The target was a YCII-related domain-containing protein from Pseudomonas, or possibly a single domain of it. The binding site covered one face of a helix, the neighboring strand and nearby loops, a surface with hydrophobic side chains, exposed backbone and plenty of acidic residues. The binder was a 114-residue nanobody.

The target sequence: MLYAITLTYIESSDAINAVLDTHKNWLAHHLSTERILCAGPLAHGGGGFILAHAATLSEIEEMLADDPFVAEGLVRTDILAIQPALRATNFPGDWAEGAKPIAPGQG

The starting nanobody: DVQLQESGGGLVQAGGSLRLSCAASGSISRFFIVGWWRQAPGKEREFVARISRSGRIKLADSVKGRFTISIDSAENTLALQMNRLKPEDTAVYYCFANRSSSYWGQGTQVTVSS

Predicted structure:
Amino acid sequence: MLYAITLTYIESSDAINAVLDTHKNWLAHHLSTERILCAGPLAHGGGGFILAHAATLSEIEEMLADDPFVAEGLVRTDILAIQPALRATNFPGDWAEGAKPIAPGQG
Amino acid sequence: DVQLQESGGGLVQAGGSLRLSCAASGSISRFFIVGWWRQAPGKEREFVARISRSGRIKLADSVKGRFTISIDSAENTLALQMNRLKPEDTAVYYCFANRSSSYWGQGTQVTVSS
Repeated sequence: MLYAITLTYIESSDAINAVLDTHKNWLAHHLSTERILCAGPLAHGGGGFILAHAATLSEIEEMLADDPFVAEGLVRTDILAIQPALRATNFPGDWAEGAKPIAPGQG
Repeated sequence: DVQLQESGGGLVQAGGSLRLSCAASGSISRFFIVGWWRQAPGKEREFVARISRSGRIKLADSVKGRFTISIDSAENTLALQMNRLKPEDTAVYYCFANRSSSYWGQGTQVTVSS
């Protein structure tokens, strides 16, 4: 299952910056294990976004509990669980199990 | 399936004290953030106090020095001790918890008479 995760800042920039390097190391670890698929700041500001996959929501919540942003209460977390139905053919199938691949121009 | 229930609201004279409690259907220690918001008639819901999972506490400026937030792990409850209450503190007080989603209690009325 895919999980769309939004982290919304609820503390000052100084508090966020104090743990930012530790947060980036946490991201890098979970990217290297392919639990996190991509992550980045929200384009309008005020937080970040993480796309991850796991068998259960509990696995995602355990991963987030170790994020210094979450552990220190600097963000509000919102998680959408997504059962992928469709995927582009170049999107890795292991990250969208059960999704129907759709090729360009398929109609 | 997360249920939050507030208690301890009521009528109190200015300068008085009240203690609000919030019981959770699951372990309160599993949430990333727990706290209290309040809403006065005709106004938007506003932040009062929160605790993070690491124990970091934040209070709104308007209640600093008067309100104390705490978790009773043995009773699995979140508490708000409200001292030196003012008429401006009159509101419905909501328990709040966040993990994968945000959860709200139904609210408890606090009325501070002058």

Residues are numbered sequentially along each chain, without an antibody numbering scheme. At the start, the binder's F32 in CDR1 lay against the target helix, CDR2 met target I10, E11, A71 and E72, and CDR3 ran along the target strand from R76 to I79. Each variant was made from the best design so far, called the template, and compared with it. All structures and effects on binding here were computed, so they are presumably sensible guesses, but none was measured.

The first variant combined R53→H and R56→D in CDR2. Binder R53 had only grazed target A65 and A71, while R56 rested against target E72. The pair was likely a major setback. No reliable placement on the target emerged, leaving no new contacts to inspect. Removing two positive charges and adding a negative one beside an acidic surface could explain this, though neither edit could be blamed individually.

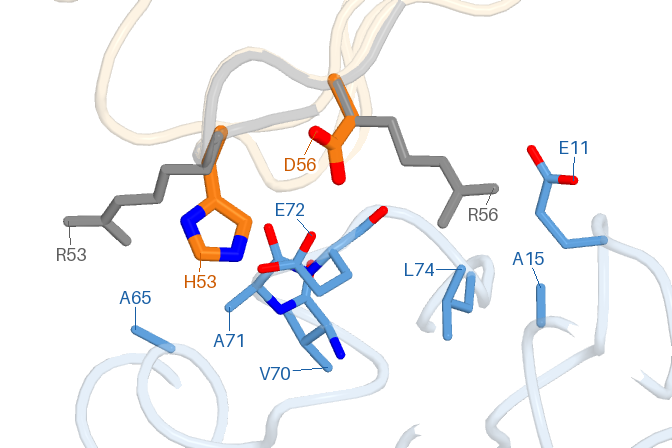
R53→H and R56→D, overlaid on the template's position near target A65, A71 and E72, with old side chains in gray, new ones in orange and target residues in blue. Here and below, any dashes link polar atoms that lie close in one sampled model; the description keeps to bonds found in a majority of the models.

Next came S102→D in CDR3, where the serine had brushed target R76 and D78. With this edit, predicted binding improved, and the variant became the template. The aspartate formed a salt bridge with R76, and binder S54 gained a hydrogen bond to target E72. The new carboxylate also sat near the negatively charged D78, but the attraction to the arginine apparently outweighed that repulsion.

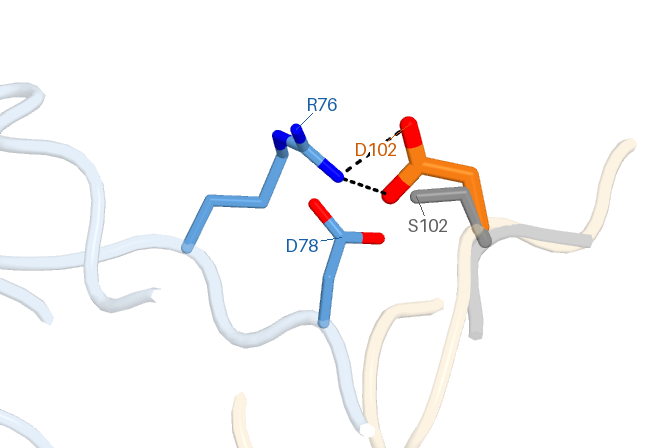
S102→D beside target R76 and D78.

F32→L replaced the CDR1 ring that nestled among target E61, L64, A65, V70 and T77. It yielded a binder expected to grip far less firmly than the template. The variant could not be placed on the target with any certainty. Leucine is hydrophobic too, so the result suggested that this patch between helix and strand needed the larger, flatter surface of phenylalanine.

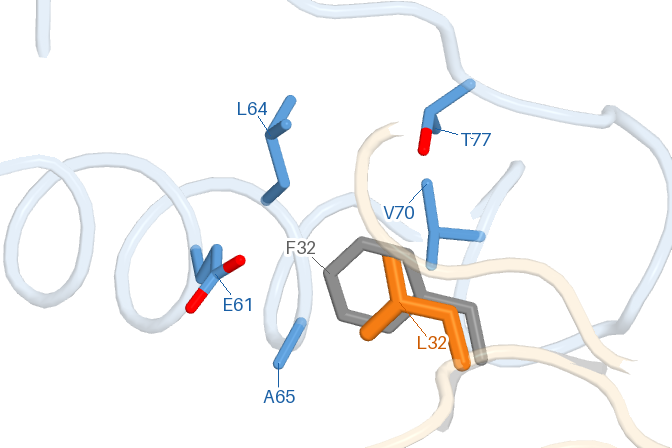
F32→L among target E61, L64, A65, V70 and T77.

One position along, I33→V shortened a binder side chain that lay against target G73. The complex was predicted to bind less tightly than the template. Valine only skimmed target G73 and V75, and binder R56 lost the salt bridge to target E11 that it made in the template, although binder N98 and R99 gained hydrogen bonds to target T77. Glycine has no side chain to meet a partner halfway, so valine probably lacked the reach.

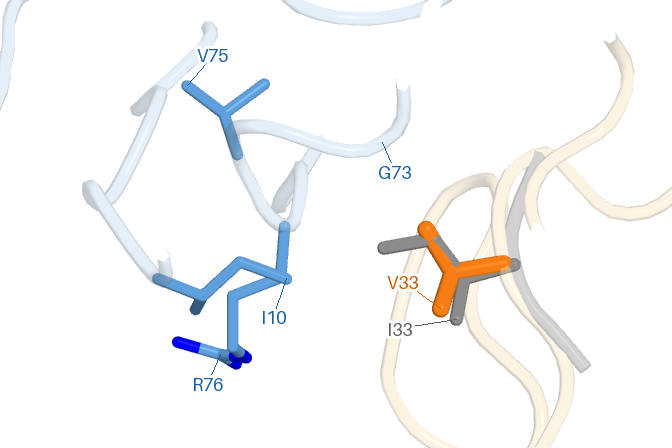
I33→V near target I10, G73, V75 and R76.

S52→A removed a hydroxyl from CDR2, where the serine had hydrogen-bonded to the backbone of target A71 and touched E72. This variant was predicted to bind better, and it became the template, carrying S102→D with it. Alanine kept the E72 contact and gave up the hydrogen bond. The contacts alone did not explain the gain, but a partly buried hydroxyl can cost more to strip of water than its hydrogen bond repays.

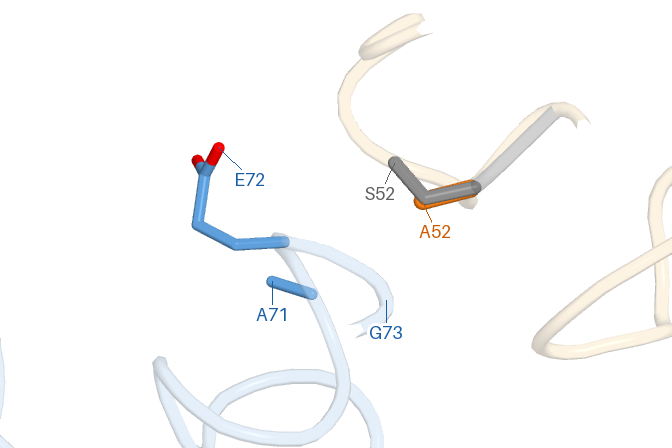
S52→A beside target A71, E72 and G73.

A52→M and R99→K were then tried together. Binder A52 sat against target E72, and R99 in CDR3 formed a salt bridge with target E61. The pair seemed to hurt predicted binding badly. Lysine preserved the salt bridge and added a backbone hydrogen bond to target T77. Methionine settled on target G73, while binder I33 lost that contact and binder S54 lost its hydrogen bonds to target A71. Crowding by methionine was a plausible cause, though the edits were not separated.

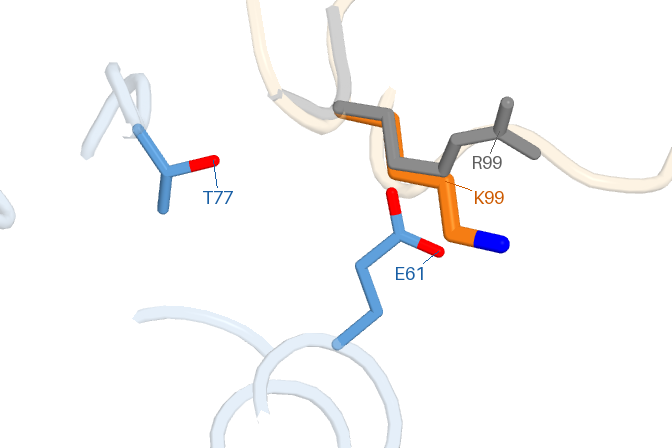
R99→K with target E61 and T77.

Another variant paired I33→N with S100→L. Binder I33 leaned on target G73, while S100 touched target I79 and shared a backbone hydrogen bond with it. The combination was likely a large setback. Asparagine hardly reached G73, and leucine contacted target L57, E61 and I79 but lost the backbone bond. Binder F32 also came away from target E61 and T77, and CDR2 contacts rearranged. Either edit could have shifted the binder enough to outweigh the added hydrophobic contact.

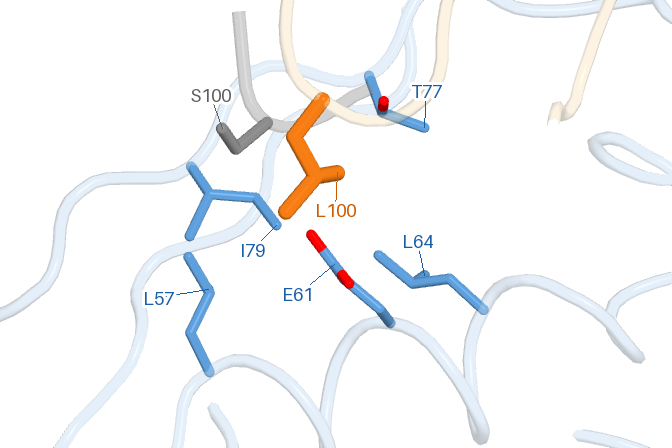
S100→L near target L57, E61, L64, T77 and I79.

R56→K exchanged one positive residue for another. In the template, the arginine formed a salt bridge with target E11, lay along target E72 and hydrogen-bonded to its backbone. With lysine there, modelled binding weakened. Only a glancing contact with E72 remained, and binder S54 lost its own hydrogen bond to that residue. Arginine's longer reach and broad hydrogen-bonding head presumably supplied something that charge alone could not.

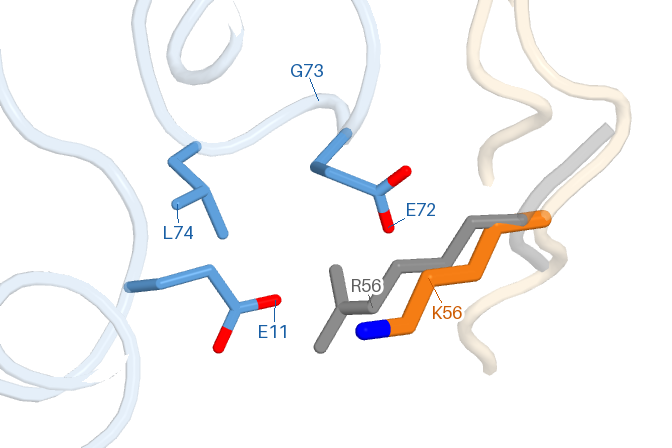
R56→K near target E11, E72, G73 and L74.

In CDR3, N98→P was combined with S101→N. Binder N98 had pressed against target R76 and T77 and hydrogen-bonded to the T77 backbone, while S101 lightly touched target T77 and D78. The resulting binder was predicted to hold on much less firmly. Proline merely grazed R76, and N101 made no lasting contact. Binder S100 swapped its backbone pairing with target I79 for a different hydrogen bond. Proline lacks asparagine's donors and may have distorted the loop, but its effect was not isolated.

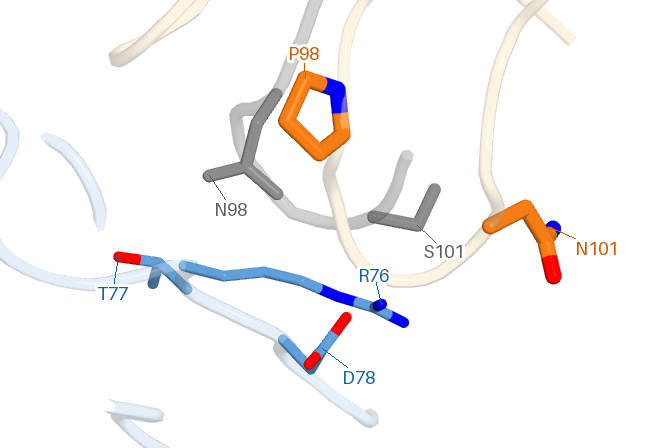
N98→P and S101→N along target R76, T77 and D78.

S54→D altered a CDR2 serine that hydrogen-bonded to the backbone of target A71 through both its backbone and its side chain, and also bonded to target E72. The computed complex was far less tight than the template's. Aspartate still touched both residues and kept the backbone pairing, but the other hydrogen bonds vanished, and binder R56 switched its salt bridge from target E11 to E72. A carboxylate cannot donate hydrogen bonds as a hydroxyl does, and it was probably unwelcome beside E72.

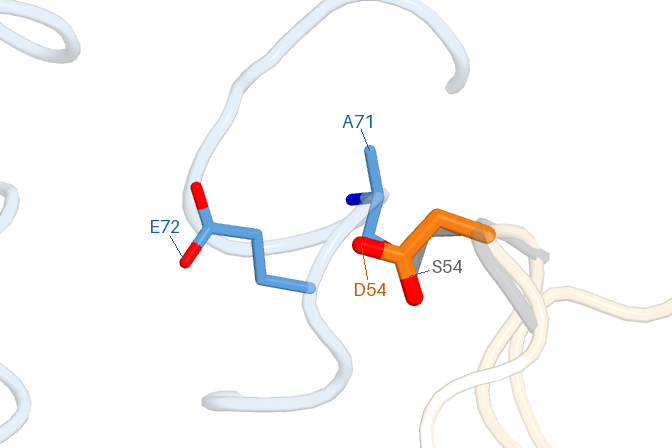
S54→D beside target A71 and E72.

F32→L was tried again, now on the template carrying S52→A, where the ring still contacted target E61, L64, A65, V70 and T77. The variant was expected to bind much worse. Once more, no dependable bound arrangement appeared. Seeing this in two backgrounds strengthened the inference that the phenylalanine anchored the interface.

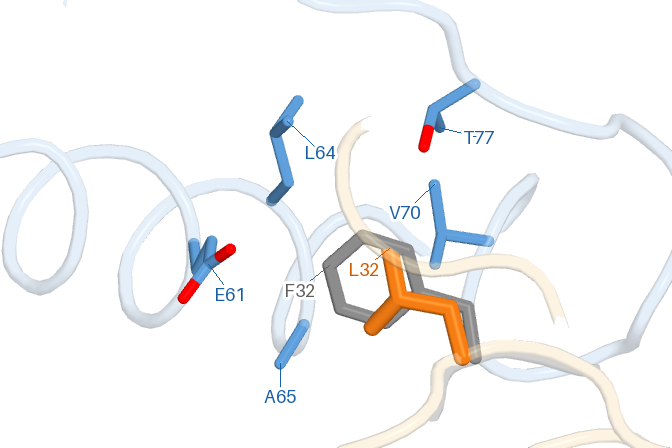
F32→L with target E61, L64, A65, V70 and T77.

S54→P returned to the serine that hydrogen-bonded to target A71 and E72. In the prediction, the change hurt severely. Proline made no consistent contact, binder A52 left target E72, and binder R50 let go of target I10, although binder R56 gained a salt bridge to E72. Proline has neither a hydroxyl nor a backbone NH, and it restricts loop shape. Together with the aspartate result, this suggested that serine's hydrogen bonds helped seat CDR2.

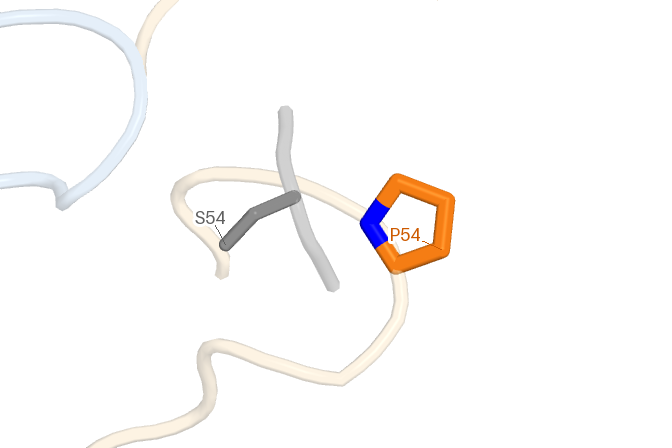
S54→P, with the template overlaid on the variant's position and no target residue near enough to draw.

A52→Y put an aromatic ring in place of the methyl group touching target E72. This was likely a major step back. Tyrosine contacted target E72 and G73, but binder I33 lost G73 and binder R50 lost target I10. A new salt bridge from binder R56 to E72 and CDR3 hydrogen bonds to target T77 did not compensate. As in the methionine variant, a bulky residue here seemed to push its neighbors off the target.

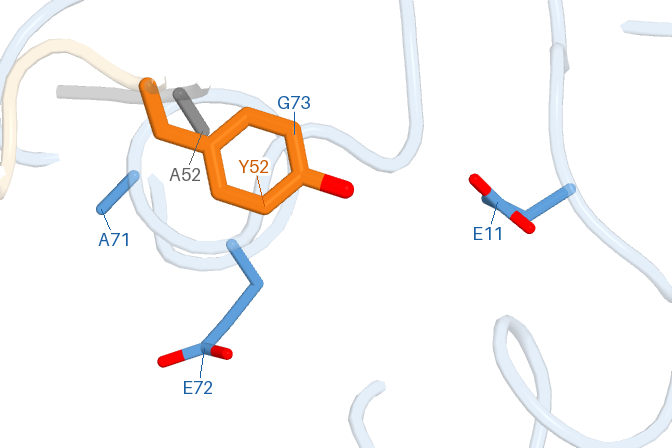
A52→Y near target E11, A71, E72 and G73.

R53→E reversed the charge of a binder residue that only brushed target A65 and A71. Predicted binding was greatly weakened, and the variant found no convincing position on the target. Such light contacts did not explain so large an effect. Charge acts over a distance, however, and a glutamate may have been repelled by this acidic site. That would also fit the earlier variant that lost both R53 and R56.

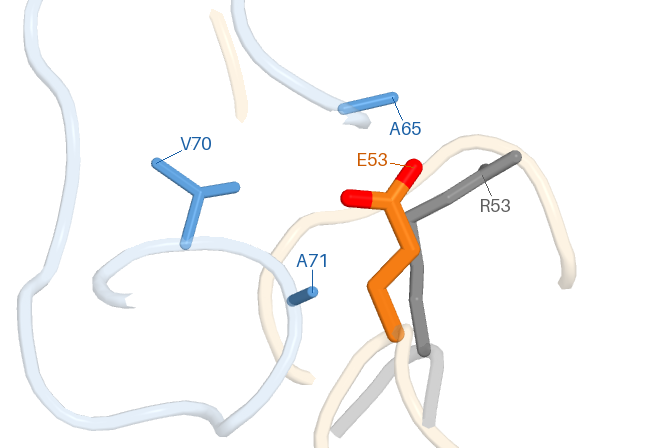
R53→E, overlaid on the template's position near target A65, V70 and A71.

R99→Q neutralized the CDR3 arginine that lay against target E61 and formed a salt bridge with it. The resulting binder was expected to grip about as firmly as the template, which was kept. Glutamine still touched E61, without the salt bridge. That charge pair apparently contributed little, perhaps because water competed for both partners.

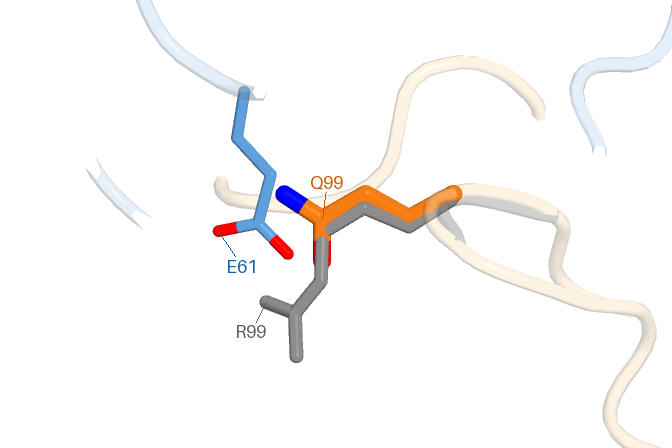
R99→Q beside target E61.

F31→L and I33→L changed the residues on either side of binder F32. F31 had made no persistent target contact, and I33 rested on target G73. The complex was predicted to bind more tightly, and both edits entered the template. L31 likewise stayed off the target and L33 still touched G73. Elsewhere, binder D102 was no longer close to target D78, and binder R56 stopped leaning on target E72. Eased repulsion or a better-shaped CDR1 might account for the gain, but the contacts gave no clear answer, and neither edit could claim it alone.

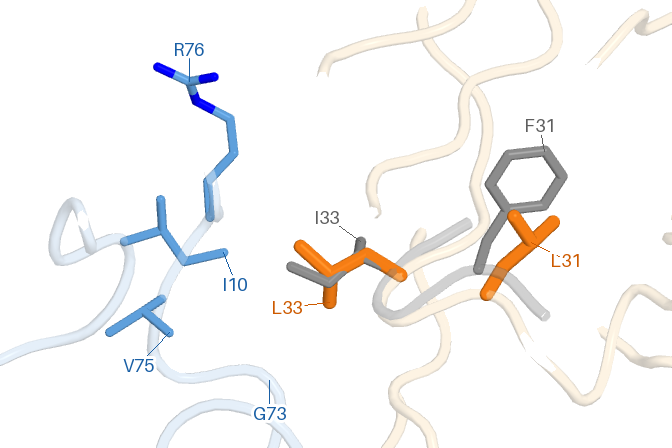
F31→L and I33→L, with target I10, G73, V75 and R76.

R50→G removed a CDR2 side chain that touched target I10, hydrogen-bonded to its backbone and formed a salt bridge with target E11. The variant was predicted to bind worse. Glycine kept none of those contacts and nothing replaced them, so the binder had presumably lost part of its hold on that target loop.

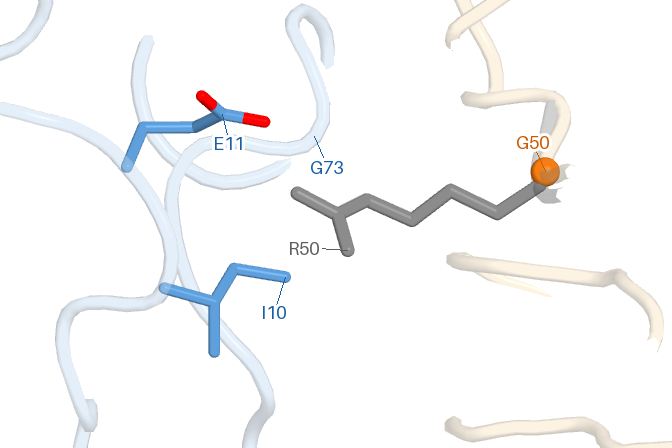
R50→G near target I10, E11 and G73.

F32→H was paired with A52→L. Binder F32 occupied its patch of target E61, L64, A65, V70 and T77, and A52 touched target E72. The changes seemed to do great harm to predicted binding, leaving no trustworthy model of the complex. A smaller, more polar ring at 32 and extra bulk at 52 were both plausible causes given the earlier variants, and their shares could not be told apart.

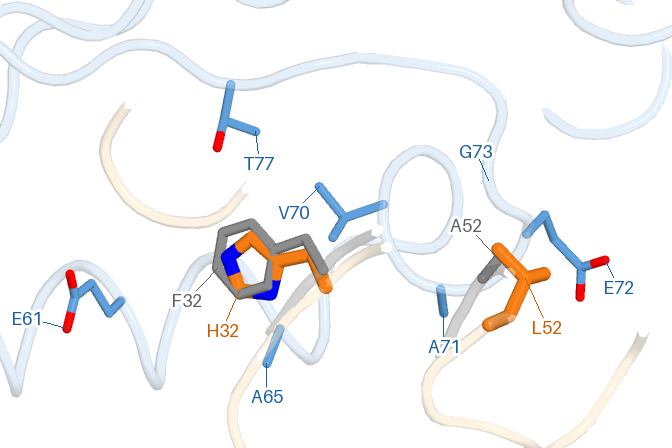
F32→H and A52→L near target E61, A65, V70, E72 and T77.

The best design was the template carrying F31→L, I33→L, S52→A and S102→D. It was predicted to bind far better than the starting nanobody, and its interface was modelled with confidence.

Its sequence: DVQLQESGGGLVQAGGSLRLSCAASGSISRLFLVGWWRQAPGKEREFVARIARSGRIKLADSVKGRFTISIDSAENTLALQMNRLKPEDTAVYYCFANRSSDYWGQGTQVTVSS

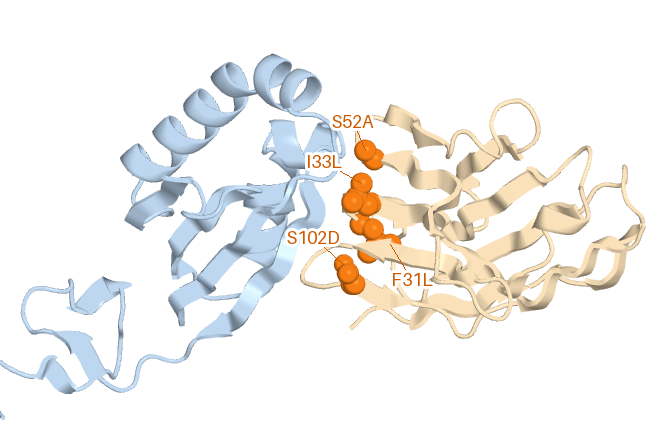
The whole final complex, with the target in pale blue, the binder in pale orange and the side chains that differ from the start as orange spheres.

For this target, the predictions favored a binder with phenylalanine at 32, covering the patch around target L64, A65 and V70, and a hydrophobic residue at 33 long enough to reach target G73. Isoleucine served there, as did leucine alongside L31, while valine fell short. In CDR2 they favored a small residue at 52, with alanine the best tried, and serine at 54 to hydrogen-bond with target A71 and E72. Arginines at 50, 53 and 56 suited the acidic surroundings, with R50 and R56 pairing with target E11, as did the untested K58.

In CDR3, the favored design kept N98 and S100 hydrogen-bonded to the target strand at T77 and I79, and placed an aspartate at 102 opposite target R76. Binder position 99 accepted glutamine about as well as arginine. The predictions argued against shrinking F32, adding bulk at 52, putting negative charge into CDR2, or using proline where the loops hydrogen-bonded to the target's backbone.